# Designing a minibinder for human thioredoxin-like protein 4B

How can a binder cover oily side chains when charged ones lie right beside them? This site on human thioredoxin-like protein 4B mixes leucines, a phenylalanine and a proline with acidic and basic residues. Burying nonpolar surface is generally favorable, but stripping water from a charge is costly unless a polar partner takes its place.

Target sequence: MSFLLPKLTSKKEVDQAIKSTAEKVLVLRFGRDEDPVCLQLDDILSKTSSDLSKMAAIYLVDVDQTAVYTQYFDISYIPSTVFFFNGQHMKVDYGSPDHTKFVGSFKTKQDFIDLIEVIYRGAMRGKLIVQSPIDPKNIPKYDLLYQDI

Starting binder, a helical protein of 92 residues: SRMERLVEVFKKLVKIFVSFADEESAKDAEKIAERALRNAKKLDNFDQLFLLFLKALNRISKNVSGDEKLSKVIEDVMQRLESAYEKIKAEQ

Predicted complex (target, then binder):
């Protein structure tokens, strides 16, 4: 079992992952290795990566070294997870205003697995947005109007 | 506690690596380990603590990738951490 996921540390590496990942959901987790919520999410991602390997490619992305993407996706909280399929940004309606990224950690491994399956099946049908299968009560809530450092 | 046992295992394993390393590599490893130990205080989950420590050792590994001897030492250290994690986790 591999406990470590591949990590991207530059805009160029993220660009390459987007360009080179075909016929799979590209999962980009923006964050930091040592952040407690990132570690919570990374534990889930590591434990599910092998079972999902036919549908998804999972990368950890260092927010401090990829400022272009941090700005592009308006990442104000870590972890934030973004999905692509065949070079196109996949959006997900979680029952929240932001469809461009998932903020925080999943409650369970099964929630992440279910989400990837829905994104994968939607993308294979040509959809660019899907409905999250995750119970809305289990979606982390954030104050988007104000954040103190 | 499992958390305290893994912390002590990690400290011991870093000392083993440092005992083989040149001065520059030893200072780098100690800096990385000290940061990991500070961040460990923020955690209350055993699996997350393991990942924090494994990620720290992996960073050391990448920093010495050009040294064949040190690369083998850090690989052994990482395997020992994984083994300790599995053993401690299996204990109820």
């Amino acid at each position: 079992m591999s406990f470590l996921l591949p990590k991207l540390t530059s805009k160029k590496e993220v660009d390459q992952a987007i360009k080179s990942t075909a016929e799979k959901v590209l999962v980009l987790r923006f964050g930091r290795d040592e952040d407690p919520v990132c570690l919570q999410l990374d534990d889930i991602l590591s434990k599910t990566s092998s079972d999902l390997s036919k549908m998804a490619a999972i990368y950890l992305v260092d927010v401090d070294q990829t400022a272009v993407y941090t700005q592009y996706f308006d990442i104000s909280y870590i972890p934030s997870t973004v999905f692509f399929f065949n070079g196109q940004h996949m959006k997900v309606d979680y029952g929240s205003p932001d469809h461009t990224k998932f903020v925080g950690s999943f409650k369970t491994k099964q929630d992440f697995i279910d989400l990837i399956e829905v994104i994968y099946r939607g993308a294979m049908r040509g959809k660019l947005i899907v409905q999250s299968p995750i119970d809305p009560k289990n979606i982390p809530k954030y104050d988007l109007l104000y954040q103190d450092i | 506690s499992r958390m305290e046992r893994l912390v002590e295992v990690f400290k011991k394993l870093v000392k083993i690596f440092v005992s083989f390393a040149d001065e520059e590599s030893a200072k780098d490893a100690e800096k990385i380990a000290e940061r990991a130990l500070r961040n460990a205080k923020k955690l209350d989950n055993f699996d997350q603590l393991f990942l924090l420590f494994l990620k720290a050792l992996n960073r050391i590994s990448k920093n010495v990738s050009g040294d064949e001897k040190l690369s083998k030492v850090i690989e052994d250290v990482m395997q020992r951490l994984e083994s300790a994690y599995e053993k401690i986790k299996a204990e109820q």

All structures and outcomes here are computed, with binding judged by a model's score for the predicted interface rather than by experiment. Each step mutates the running best, which is initially the starting binder.

## Step 1: L51→I

Q: What happens when L51, in the binder's third helix, becomes isoleucine?

A: The mutation is predicted to be severely damaging and is dropped. Leucine rests against target D42 and D43, whereas with isoleucine the model cannot place the binder reliably. Branching nearer the backbone may fit poorly here or weaken the helix.

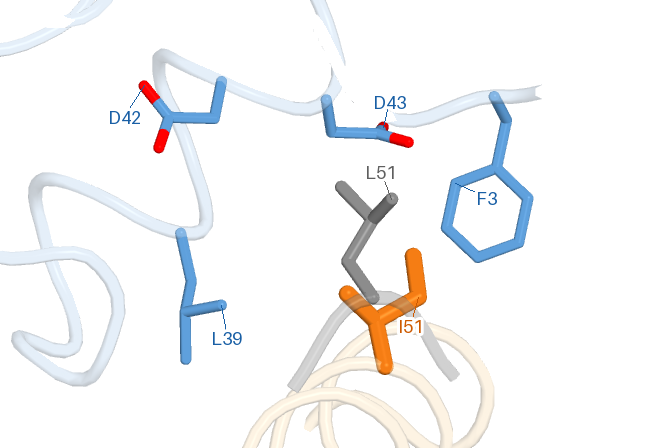
L51→I, with the old side chain gray, the new one orange, and target F3, L39, D42 and D43 blue. Only one of the repeated predictions is pictured each time, with dashes for its possible hydrogen bonds; the text follows the consensus of the predictions, so the two can differ.

## Step 2: R59→K/E82→Q

Q: How does the binder fare with lysine at 59 and glutamine at 82?

A: The score hardly moves, and the running best stands. Arginine forms a salt bridge with target D33 but lies near the positive K7; lysine keeps neither contact, so attraction and repulsion may disappear together. Glutamine touches target F3 as glutamate does. Binder R35 also loses its bridge to target E34.

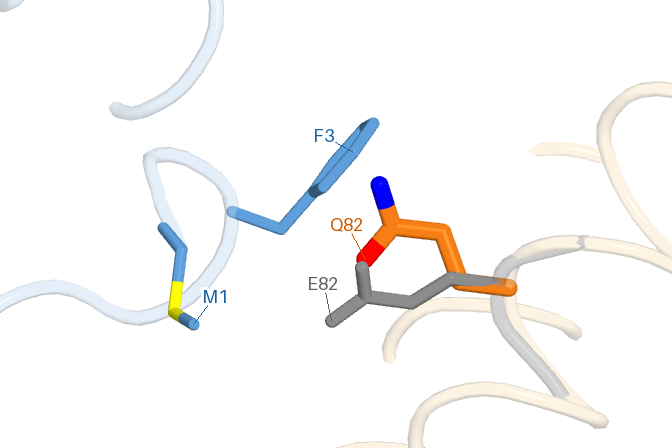
E82→Q beside target M1 and F3.

## Step 3: N39→H

Q: Does histidine in place of N39, in the binder's second helix, make a difference?

A: It is predicted to be tolerated, without a gain, and is not kept. Both side chains lie against target E34. New contacts elsewhere, including binder M78 and E82 with target M1, bring no evident benefit.

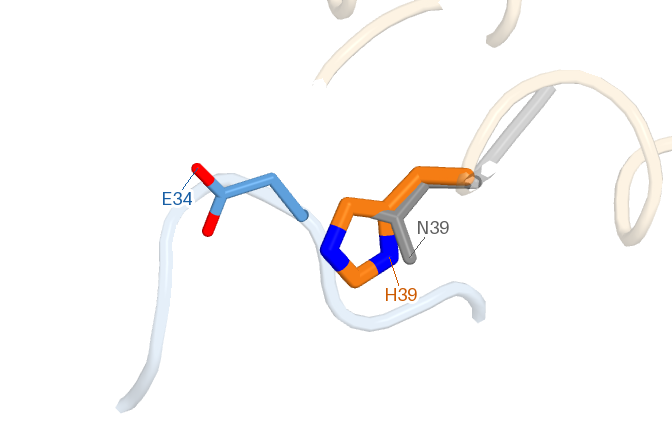
N39→H beside target E34.

## Step 4: E23→P/F50→A

Q: What follows from proline at binder position 23 and alanine at 50?

A: The pair is predicted to diminish binding and is discarded. Alanine gives up the phenylalanine's contact with target F3, and binder L54 and E82 lose target L4 and F3, respectively. Position 23 has no lasting target contact, though proline could disturb its helix. Either mutation might be responsible.

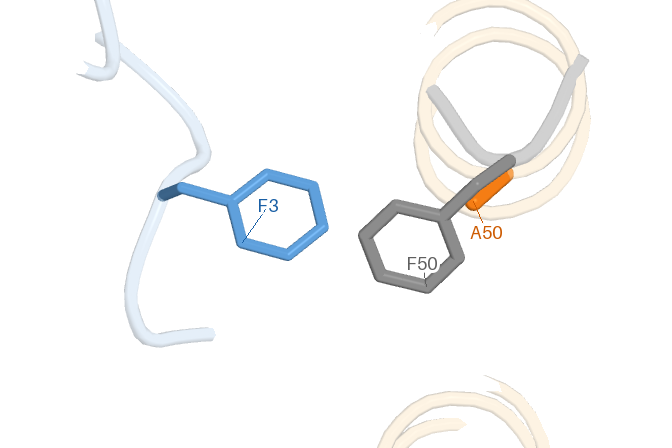
F50→A beside target F3.

## Step 5: R35→S/D47→E

Q: What if binder R35 shrinks to serine while D47 lengthens to glutamate?

A: By the model, binding is about equally likely, so neither is retained. Serine loses the salt bridge to target E34. The longer acid at 47 inherits the same compromise as the shorter one, pairing with target K47 while sitting near the negative D43.

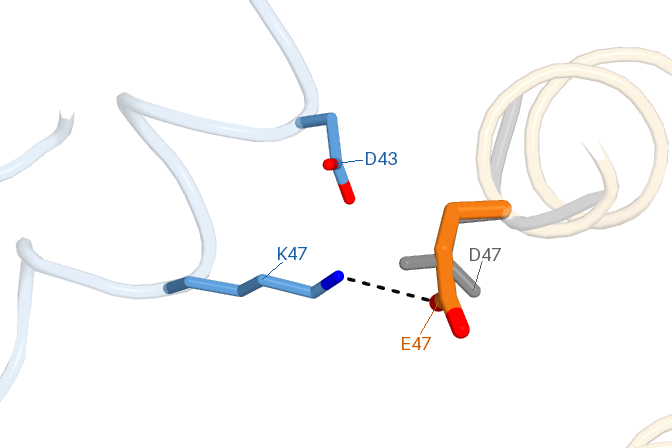
D47→E with target D43 and K47.

## Step 6: R35→K

Q: Does it matter which positive side chain occupies binder position 35?

A: The two are about level by the score, and arginine stays. Lysine only grazes target E34, where arginine forms a salt bridge. Together with the serine result, this suggests that the bridge contributes little, as is common for ion pairs exposed to water.

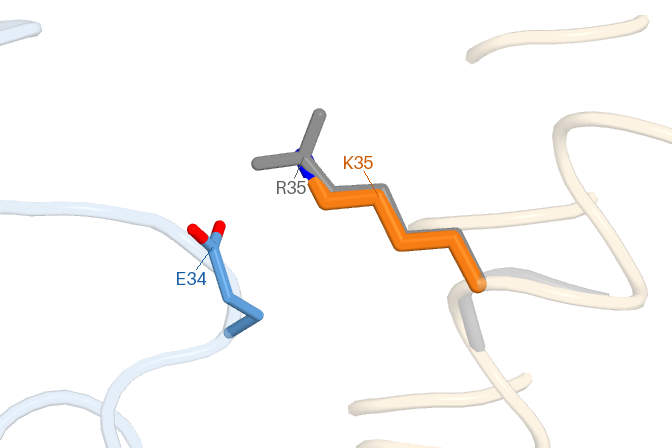
R35→K beside target E34.

## Step 7: Q48→V/F50→V

Q: How do valines at 48 and 50 affect the binder's third helix?

A: They are predicted to be tolerated, leaving the running best unchanged. V48 keeps glutamine's contact with target L39 but loses Q40, and V50 scarcely reaches target F3. Added contacts, such as binder K55 against target D42, might offset these losses.

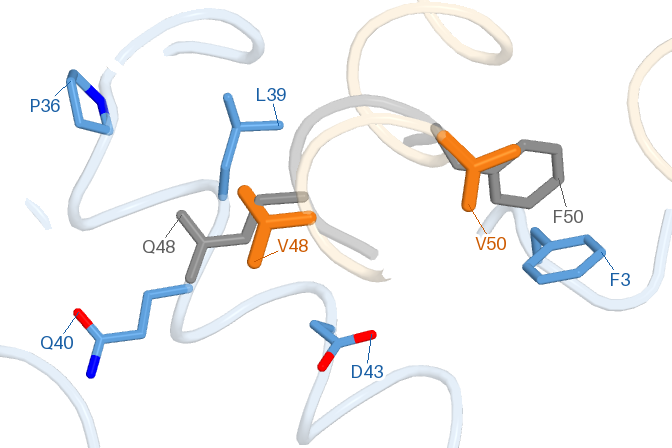
Q48→V/F50→V with target F3, P36, L39, Q40 and D43.

## Step 8: K55→Y

Q: What comes of exchanging binder K55 for tyrosine?

A: The mutation is predicted to boost binding slightly, giving a new running best. Lysine forms salt bridges with target D33 and D42 but sits near the positive R29. Tyrosine still touches target D33 and L39, adds packing against L4, D42 and L60, and hydrogen-bonds to D42. Its ring plausibly suits the leucines while its hydroxyl gives the acid a partner, with no charge to repel R29.

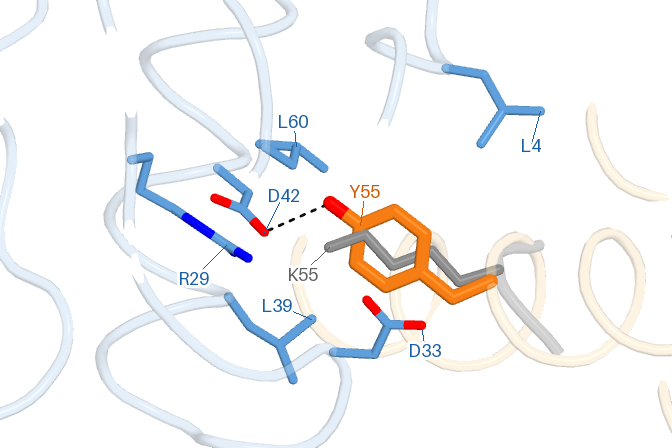
K55→Y among target L4, R29, D33, L39, D42 and L60.

## Step 9: N39→H/E82→Q

Q: With Y55 in place, what do histidine at 39 and glutamine at 82 do?

A: Predicted binding is essentially unchanged, and the pair is set aside. Histidine meets target E34 as asparagine does. Glutamine stays against target F3 but loses glutamate's hydrogen bond to the M1 backbone, which therefore seems dispensable.

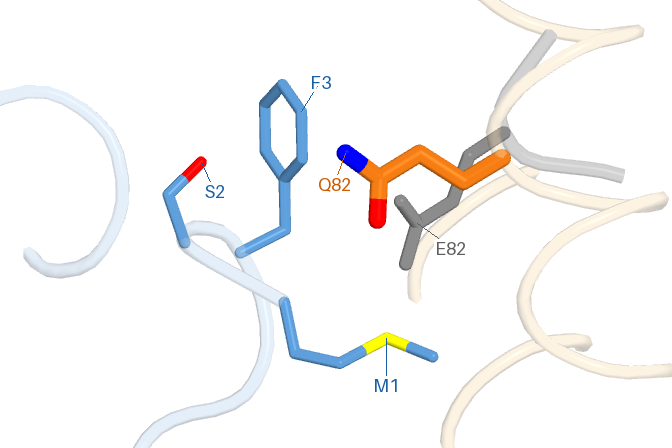
E82→Q with target M1, S2 and F3.

## Step 10: Q48→Y/E82→V

Q: What is the effect of tyrosine at binder position 48 with valine at 82?

A: The design is neither superior nor inferior by the score and is not adopted. Tyrosine adds target D43 to glutamine's contacts with L39 and Q40. Valine lies against target M1 and F3 without the backbone hydrogen bond. Touching more of the target does not guarantee a gain.

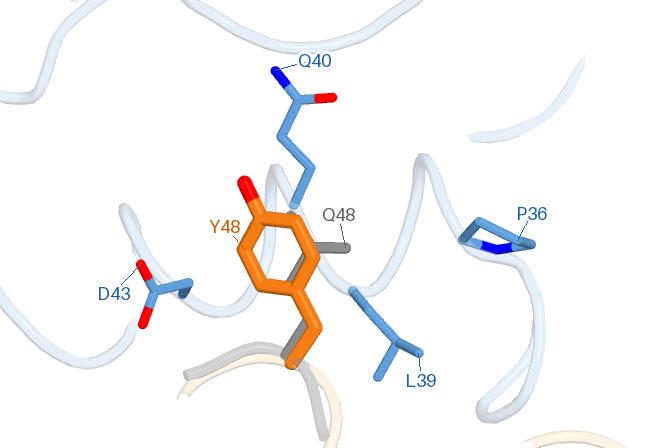
Q48→Y with target P36, L39, Q40 and D43.

## Step 11: N39→H/Q48→H

Q: How does the binder respond to histidines at both 39 and 48?

A: It is more likely to bind, by the model, and becomes the running best. H39 remains against target E34, while H48 keeps L39 and Q40 and also reaches D43. Earlier neutral results with H39 point toward H48 or the combination, but H48 is not tested alone. Since tyrosine reaches the same residues, any advantage may lie in histidine's smaller, more polar ring.

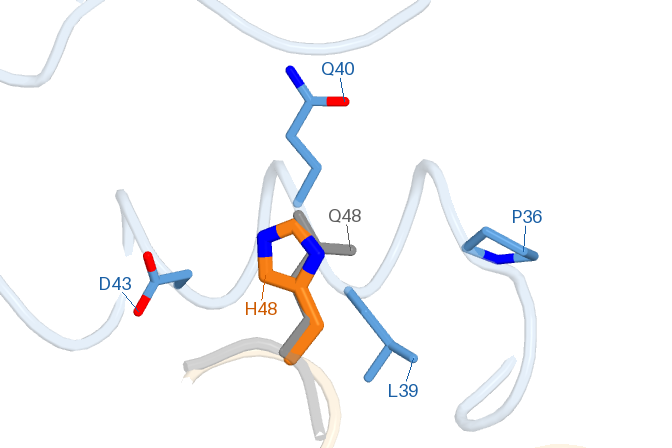
Q48→H with target P36, L39, Q40 and D43.

## Step 12: M78→I

Q: What changes when M78, in the binder's fourth helix, becomes isoleucine?

A: The mutation is predicted to be neutral, so methionine remains. Its faint contact with target L4 disappears, while binder E82 gains a hydrogen bond to the backbone of target F3. Position 78 appears peripheral in this design.

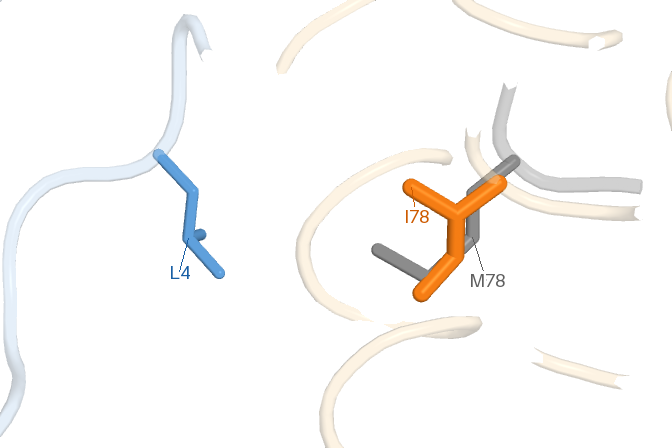
M78→I near target L4.

## Step 13: F20→E/F50→A

Q: What if binder F20 becomes glutamate and F50 becomes alanine?

A: The pair is predicted to be advantageous, and both join the running best. Position 20, in the first helix, has no stable target contact before or after. Alanine loses target F3, while binder L54, M78 and E82 all gain M1.

The smaller residue may let the target's N-terminus settle differently, but the contacts do not fully explain the gain. Step 4 also has A50 and new M1 contacts, yet is inferior by the score, so the partner mutation or the intervening changes probably matter.

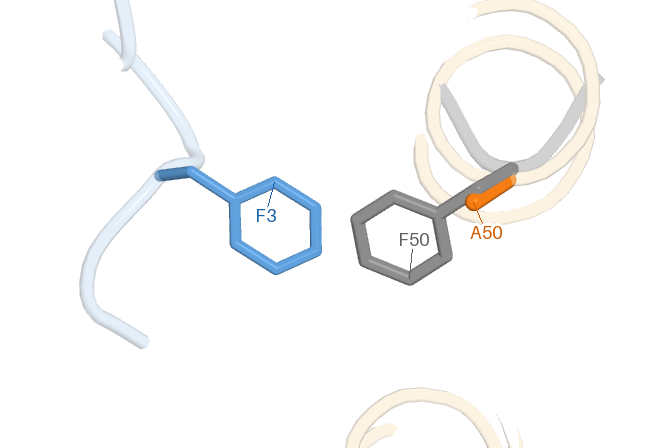
F50→A beside target F3.

## Step 14: H39→N/H48→G

Q: What results from asparagine at binder position 39 and glycine at 48?

A: This design is less likely to bind, by the model, and is rejected. Asparagine still meets target E34, but glycine loses Q40 and D43 and only brushes L39. Binder L54 also parts from target M1 and L4, and binder Y55 loses packing against D42. Glycine may both leave a gap and loosen the helix carrying these residues.

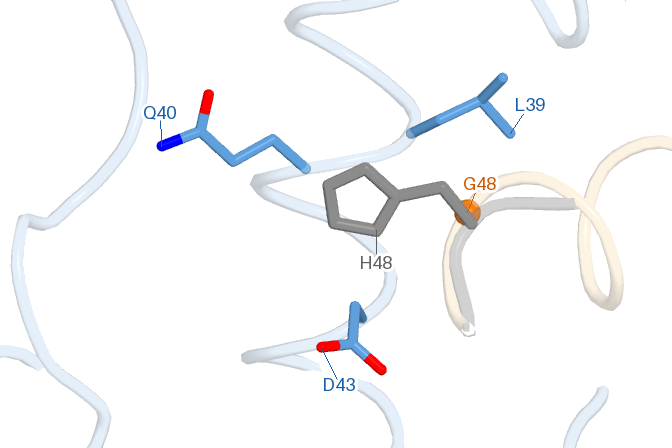
H48→G with target L39, Q40 and D43.

## Step 15: L43→I

Q: How does isoleucine compare with leucine at binder loop position 43?

A: It is predicted to be tolerated but offers no advantage, so leucine stays. Both cover target P36 and L39. The contrast with position 51 suggests that this loop accommodates a change in branching more easily than that helical site does.

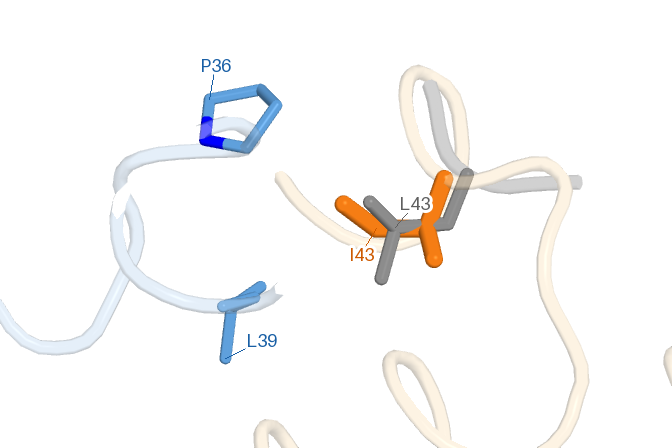
L43→I beside target P36 and L39.

## Step 16: H39→N/H48→Q

Q: What happens when binder positions 39 and 48 return to their starting residues?

A: The result is slightly inferior by the score, and the histidines are kept. Asparagine gains a hydrogen bond to target E34, but glutamine loses D43, and binder L54 loses target M1 and L4. This variant differs from that of step 14 only at 48, so its milder decline suggests that glutamine serves better there than glycine.

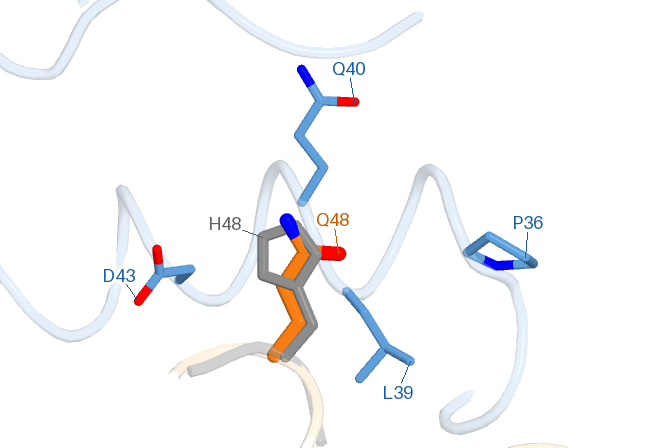
H48→Q with target P36, L39, Q40 and D43.

## The final design: F20→E/N39→H/Q48→H/F50→A/K55→Y

The best design overall comes from step 13 and includes the mutations of steps 8 and 11. It is far superior to the start by the score, and its interface is predicted with confidence.

Final sequence: SRMERLVEVFKKLVKIFVSEADEESAKDAEKIAERALRHAKKLDNFDHLALLFLYALNRISKNVSGDEKLSKVIEDVMQRLESAYEKIKAEQ

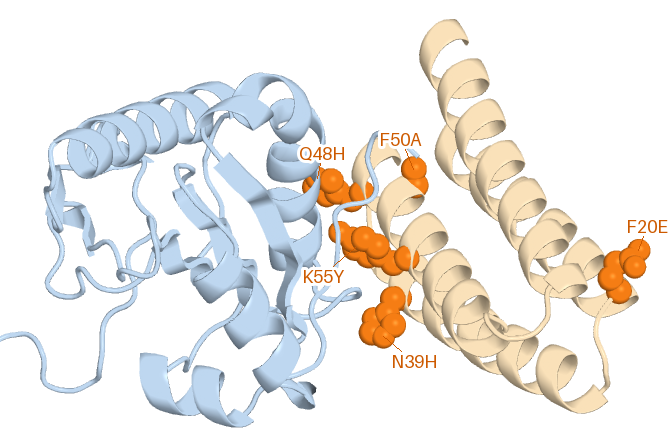
The final complex, with the target pale blue, the binder pale orange and the side chains that differ from the start as orange spheres.

## What this target wants from a binder

The predictions favor an interface built around the binder's third helix. They prefer leucine at 51, against target F3, L39 and D42, and slightly prefer tyrosine to lysine at 55, where one side chain can cover leucines and hydrogen-bond to target D42. Binder L52 and L54 add nonpolar packing, though neither is varied. Histidines at 39 and 48 are favored as a pair, lying against target E34 and against L39, Q40 and D43, respectively. Glutamate at 20 and alanine at 50 are likewise supported only together.

The model is more permissive at binder positions 35, 43, 59, 78 and 82, and the salt bridges from R35 and R59 appear expendable. The changes it disfavors are isoleucine at 51 above all, followed by the combinations that put glycine at 48 or proline at 23, both residues that tend to destabilize helices.